Q: The target is bacterial orotate phosphoribosyltransferase: MEYRIKVAGLERSLPICPVNDQLSIAAFVIFGDVELTMACARELLKIAPEHDVLITAESKGIPLVYEMARQHSENRYLIARKAPKLYMRNVFSTEVTSITTVNRQMLFIDQNDADYMRGKRVLIVDDVISTGESLKAVEKLVNEAGGTVIGKMAILAEGPAKNRKDILFLEELPLFNADGSIKE

The starting minibinder is: GYEQMIEDAAEQLTGFTTEQKEQFRKFGTNLYKFAQNLKKTKNRSQVQDVLEYFIDRFIEYFDGEFGITLEQVDLLESVLLNLMMLFLEYVFSQ

Backbone model:
């Protein structure tokens, strides 16, 4: 079962999978898709606010922000990294790390990245915004580093995320009932 | 077969309720069926990318429904990723 979507002038078929008895979702994967990544980056930059720094959470948005930076003639973009499981403390050698946990999203940046964004206009980009938990985690991390979040963007806004007034996106992605029909 | 892989994986979910394990089993069955179907048009690495997307989203909605602990999220993710790798090996060895 698939959902046909048109985004950035390109058509793709997205597989739909039940996640529980009431809900199915469509998978939107840009990995390995050079044409789609280039087109989405182009269209996002057309609507992006003026910014100094691009940041994304590891890992699905990385090709997108790379391509956005490349098209915008930027030589650097930042990644909020997933924290390793730390059952045992390690000796830190080169850190200052802002570590943020928002609803199971434990993300960090090193001091070099924190210094880089301090006092700057930061644009957060993801491939899809759904519940917004990853987005909240990245936003908190940017604020703690002393950056200013001036925009939050994605290729797709899934379900209720389409109604958020604080994000920009290219297209809606519906949620689906367990039978594969569009969930209202 | 894949049913036994799902049951073995469900037994690793210590501390989860009967209802939670039942949802896990249903999702595991759907994940396997998707791997079988996606193989028709995608290579192993492409299938893996789609399955990982579904696993991430399942965990998100599962946690939203049940309010599980951080340790339970980590365990659920580890068990699902291992199950996915078993499915990929099985499906692409056919």
């Amino acid at each position: 079962m698939e959902y046909r979507i048109k985004v950035a002038g390109l058509e793709r078929s997205l597989p739909i999978c039940p996640v529980n008895d009431q809900l199915s979702i469509a998978a939107f994967v840009i990995f390995g898709d050079v044409e789609l990544t280039m087109a989405c980056a182009r269209e996002l930059l057309k609507i992006a606010p003026e910014h100094d720094v691009l940041i994304t959470a590891e890992s699905k948005g990385i090709p997108l922000v790379y391509e956005m930076a490349r098209q915008h003639s930027e030589n650097r973009y930042l990644i909020a990294r997933k924290a390793p499981k730390l059952y045992m403390r390690n000796v830190f050698s080169t850190e200052v790390t802002s570590i943020t946990t928002v609803n199971r999203q434990m993300l960090f940046i090193d001091q070099n990245d924190a210094d880089y964004m301090r006092g700057k206009r930061v644009l957060i980009v993801d491939d899809v915004i759904s519940t917004g938990e990853s987005l909240k985690a990245v936003e908190k991390l940017v604020n703690e580093a002393g950056g200013t979040v001036i925009g939050k963007m994605a290729i797709l806004a899934e379900g209720p995320a389409k109604n958020r007034k604080d994000i920009l996106f290219l297209e809606e992605l519906p949620l689906f009932n367990a039978d594969g029909s569009i969930k209202e | 077969g894949y049913e036994q892989m799902i049951e073995d994986a469900a037994e690793q979910l210590t501390g989860f309720t009967t209802e939670q394990k039942e949802q896990f089993r249903k999702f595991g069955t759907n994940l396997y069926k998707f791997a079988q179907n996606l193989k028709k048009t995608k290579n192993r690495s492409q299938v893996q990318d789609v399955l990982e997307y579904f696993i991430d989203r399942f965990i998100e909605y599962f946690d939203g429904e049940f309010g599980i602990t951080l340790e339970q999220v980590d365990l659920l993710e580890s068990v699902l990723l291992n199950l996915m790798m078993l499915f990929l090996e099985y499906v692409f060895s056919q």

A: All structures and outcomes here come from computation, not from experiment.

Q: Is predicted binding gained or reduced with F58S and E60R?

A: Reduced, so the start remains the reference. Binder R60 forms a salt bridge with target E133, where glutamate only grazed S130 and T131. Binder S58 still meets target V19, but probably covers this nonpolar residue less well than phenylalanine.

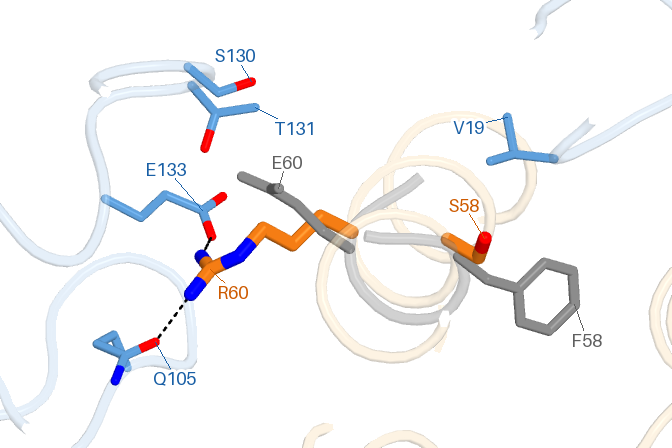
F58S and E60R near target V19 and E133, with old side chains gray, new ones orange and target residues blue. Only one of the repeated predictions is pictured each time, with dashes for its possible hydrogen bonds; only those that persist from model to model count as bonds in the text.

Q: Does the E22R, L38E variant weaken or strengthen the modelled association?

A: It strengthens it and becomes the reference. Binder position 22, previously without a lasting contact, pairs with target D21. Binder E38 gives up leucine's contact with target P15 and approaches the like-charged E2, so the new salt bridge seems the likelier benefit, though neither change is isolated.

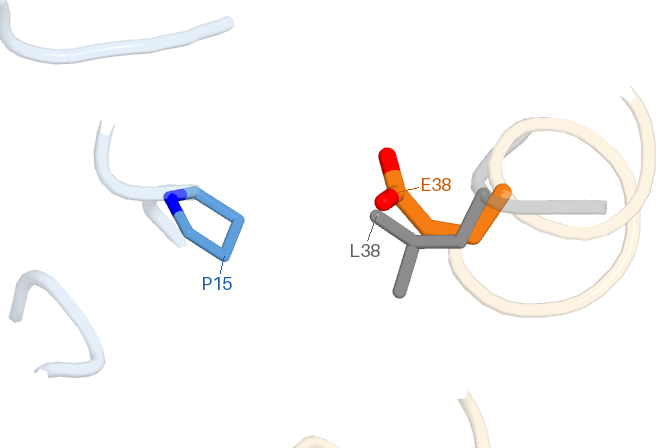
L38E beside target P15.

Q: Is the interaction likely to be reinforced by N30V and Y53I?

A: No, it is predicted to stay about level, and neither change is kept. Binder position 30 retains target P18. Binder I53 holds target A27 and K60 but loses tyrosine's reach to I25 and V29, at no apparent net cost here.

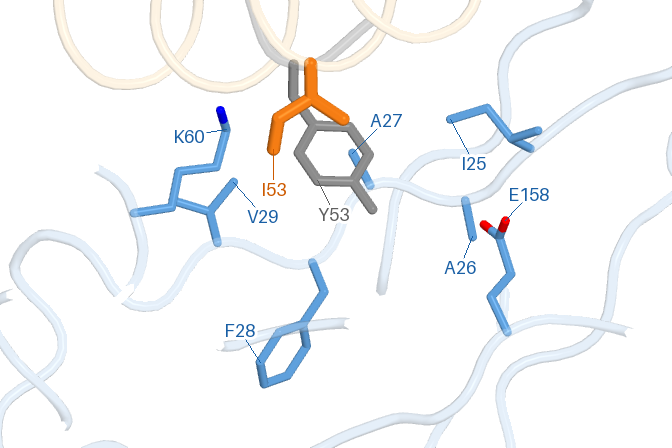
Y53I among target I25, A27, V29 and K60.

Q: Is computed binding gained or reduced with R57L and E60D?

A: Neither, so the reference stands. Binder L57 keeps target I25 but loses the salt bridge to E158. Binder D60 keeps the hydrogen bond to target T131 and pairs with R104, which loses its bridge to binder D63. These exchanges may roughly cancel.

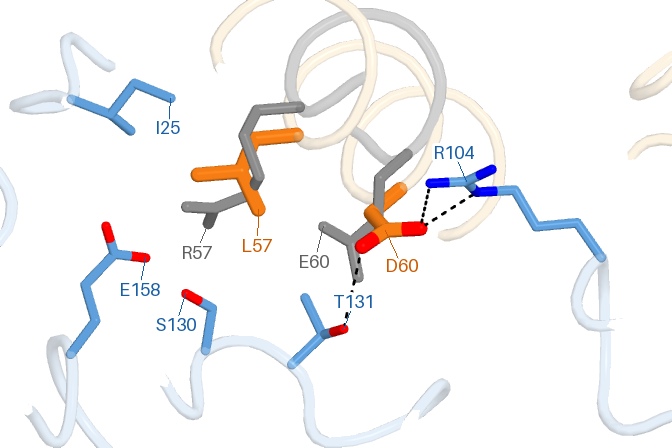
R57L and E60D with target I25, R104, T131 and E158.

Q: Do Y53W and E60K weaken or strengthen the predicted association?

A: They weaken it and are dropped. Binder W53 adds contacts with target F28 and V128 and a hydrogen bond to the A26 backbone. However, binder K60 loses glutamate's hydrogen bond to target T131. Both designs with a positive residue at 60 fare worse, suggesting that an acid suits it better.

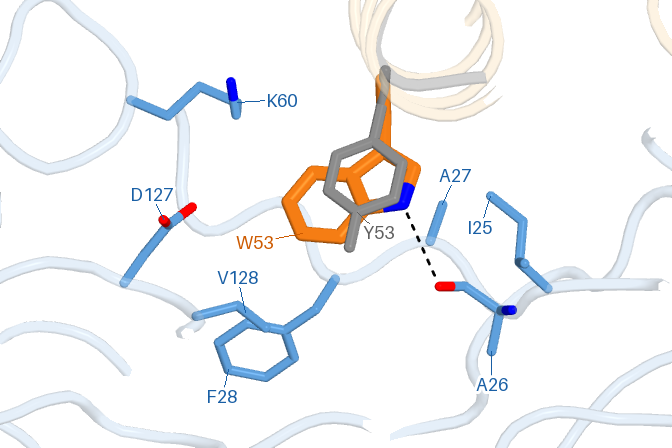
Y53W near target A26, F28 and V128.

Q: Are F54M and R57F likely to reinforce the interaction?

A: No, the prediction hardly moves, and the reference stays. Binder F54 touches target P15, I16, C17, I25 and A27, whereas methionine keeps only C17. Binder F57 trades its salt bridge with target E158 for wider packing that takes in V19, L23 and L175, perhaps compensating.

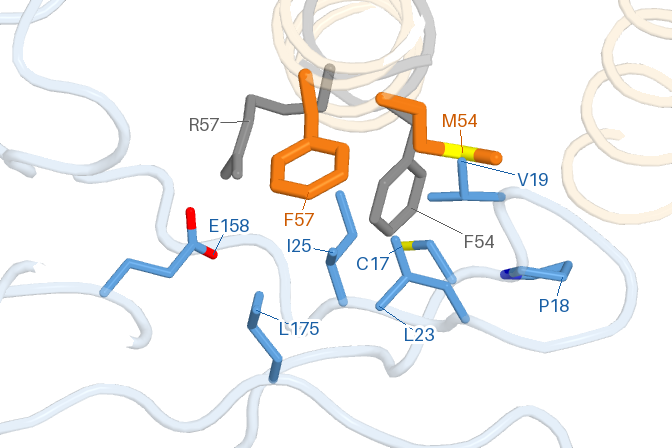
F54M and R57F with target C17, V19, L23, E158 and L175.

Q: Is modelled binding gained or reduced with F54P and D63N?

A: Gained, making this design the reference. Binder P54 retains only target C17 and I25, while binder N63 loses the salt bridge to target R104. Binder F34 does pick up target I16 and C17, but the contacts explain the gain poorly, especially as proline usually strains a helix.

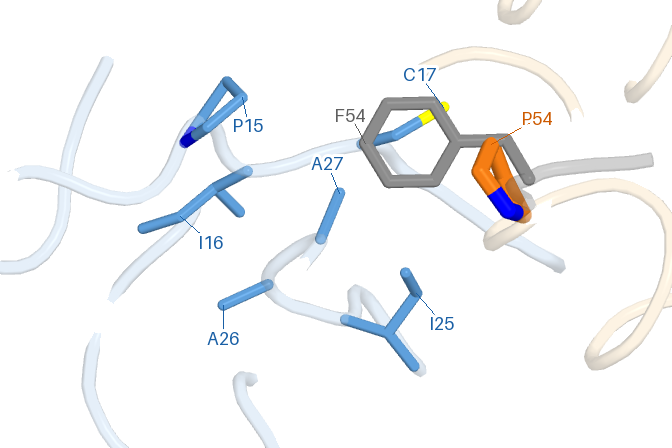
F54P facing target P15, I16, C17, I25 and A27.

Q: Does the N30L, Y61H variant weaken or strengthen the association?

A: It is predicted to weaken it greatly and is set aside. Binder L30 touches target N20 as well as P18. Binder H61 keeps target L23 but loses T131 and the hydrogen bond to S130. Tyrosine's length and hydroxyl may matter at this partly polar patch, although binder R22 also loses its salt bridge.

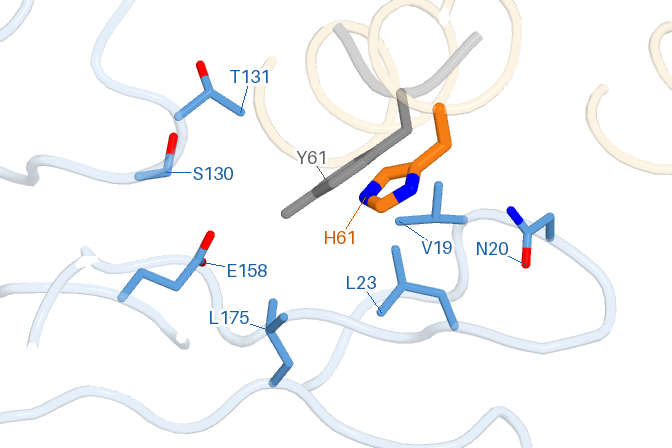
Y61H near target L23, S130 and T131.

Q: Is the interaction likely to be reinforced by K26Y and V73D?

A: No, it is expected to remain much the same, so neither is carried forward. Binder Y26 lies against target N20 and D21 without lysine's salt bridge, while binder D73 adds a bridge to valine's contact with target R104. One charge pair may offset the other.

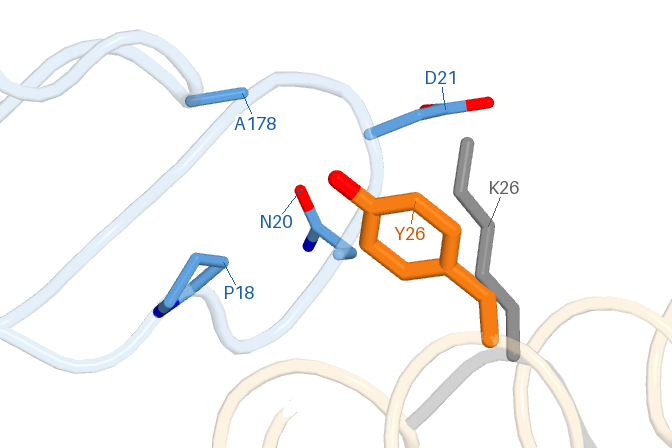
K26Y beside target N20 and D21.

Q: Is predicted binding gained or reduced with P54I and N63D?

A: Gained, and this becomes the reference. Binder I54 adds target A27 to C17 and I25, and binder D63 restores the salt bridge to target R104. Only F54I separates this design from the earlier E22R, L38E reference, so isoleucine outperforms phenylalanine here, perhaps by fitting more compactly against the target's strands.

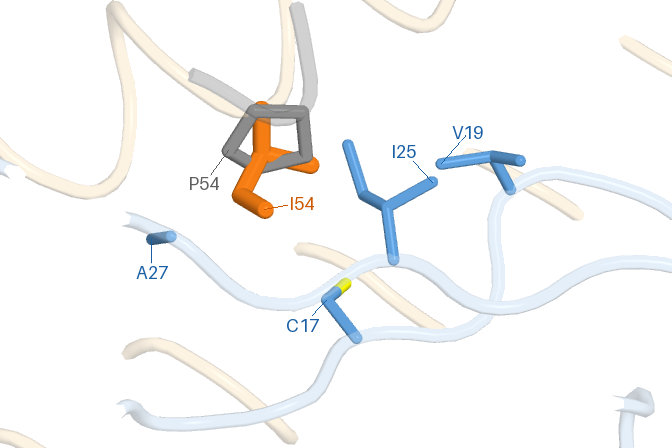
P54I facing target C17, I25 and A27.

Q: Do R22Y and E77D weaken or strengthen the computed association?

A: They do neither, leaving the reference in place. Binder Y22 loses the salt bridge to target D21. Binder D77 forms one with target K85, where glutamate merely brushed K82, possibly balancing the loss.

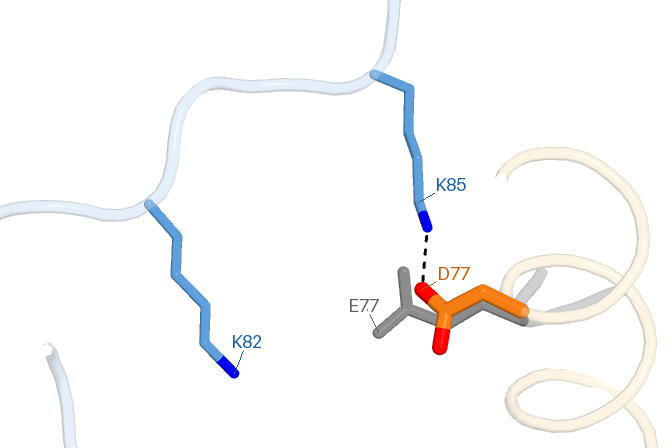
E77D near target K82 and K85.

Q: Are Y53I and F58L likely to reinforce the interaction?

A: No, they are predicted to undermine it severely and are dropped. Binder I53 loses target I25 and F28, while binder L58 still meets target V19. Y53I is tolerated earlier alongside N30V and F54, so the cost may come from losing the ring at 58, or from tyrosine mattering more beside I54.

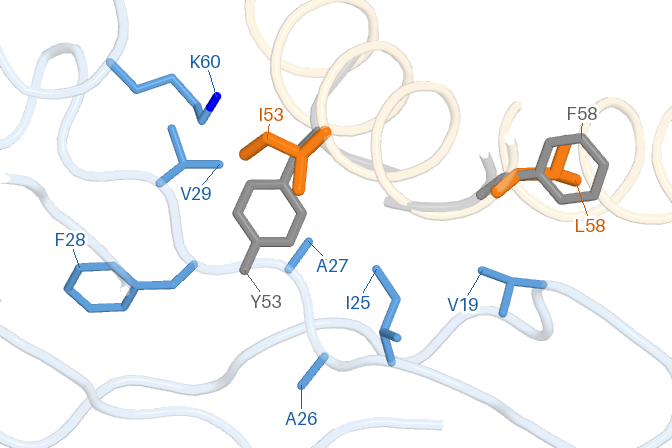
Y53I and F58L with target V19, I25, A27 and F28.

Q: Is modelled binding gained or reduced with Y53M and I54L?

A: Sharply reduced, so the reference holds. Binder M53 loses target F28, and binder L54 and V50 both lose target A27. Both replacements are hydrophobic, which suggests that this patch also demands a particular shape.

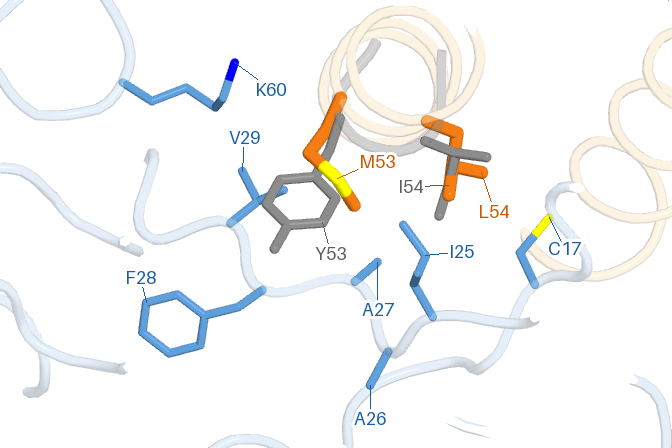
Y53M and I54L among target C17, I25, A27 and F28.

Q: Does the F27P, Y53F variant weaken or strengthen the predicted association?

A: It weakens it greatly and is not kept. Binder P27 still touches target V19, and binder F53 keeps tyrosine's partners, but binder R22 and V50 lose target D21 and A27 respectively. Proline may distort the binder's second helix, though the missing hydroxyl could also contribute.

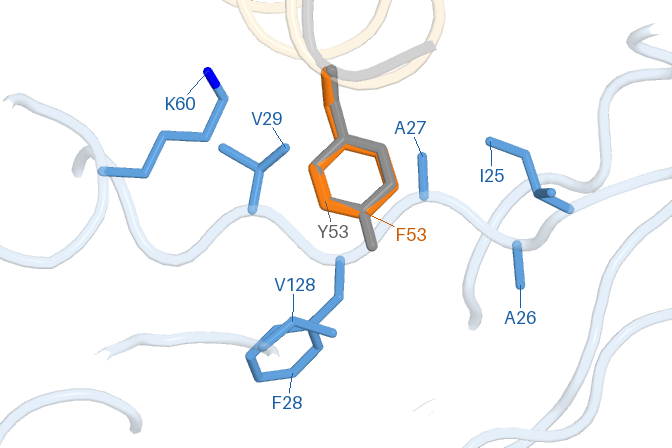
Y53F near target I25, A27, F28, V29 and K60.

Q: Is the interaction likely to be reinforced by R22K and K26N?

A: No, it is predicted to be left about as is, and the reference stays. Both binder positions lose their salt bridges to target D21, while binder L70 and D74 gain target L86 and K85 respectively. Those bridges therefore appear dispensable or replaceable.

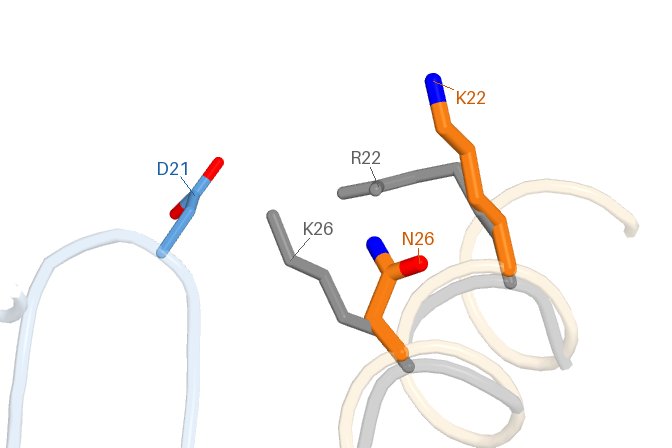
R22K and K26N beside target D21.

Q: Which design is best overall?

A: The one carrying E22R, L38E and F54I, predicted to bind far better than the start, with a confidently modelled interface: GYEQMIEDAAEQLTGFTTEQKRQFRKFGTNLYKFAQNEKKTKNRSQVQDVLEYIIDRFIEYFDGEFGITLEQVDLLESVLLNLMMLFLEYVFSQ

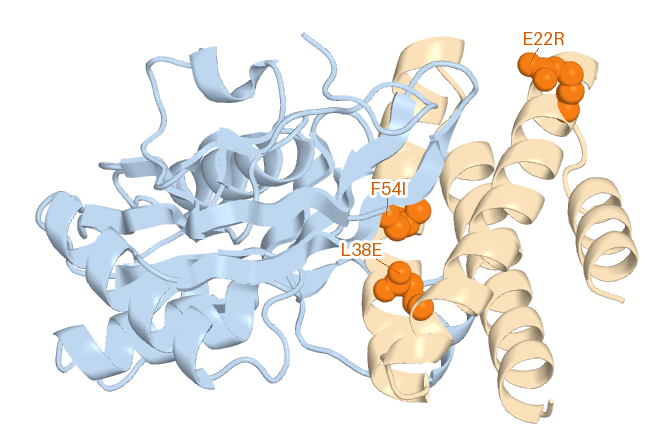
The final complex, with the target pale blue, the binder pale orange and side chains differing from the start as orange spheres.

Q: What does this target want from a binder?

A: The predictions favor a closely fitted hydrophobic center: binder I54 against target C17, I25 and A27, binder Y53 across target A27 to V29, and binder F27 and F58 over target V19. Around it, they favor polar partners, with binder Y61 hydrogen bonding to target S130 and E158, and an acid at binder position 60 for target T131. Salt bridges to target D21 and R104 appear more negotiable.

The predictions disfavor designs with a smaller residue at binder position 58, a positive charge at 60, histidine at 61, proline at 27, or M53 together with L54. Because the changes come in pairs, most of these single-position preferences remain inferences.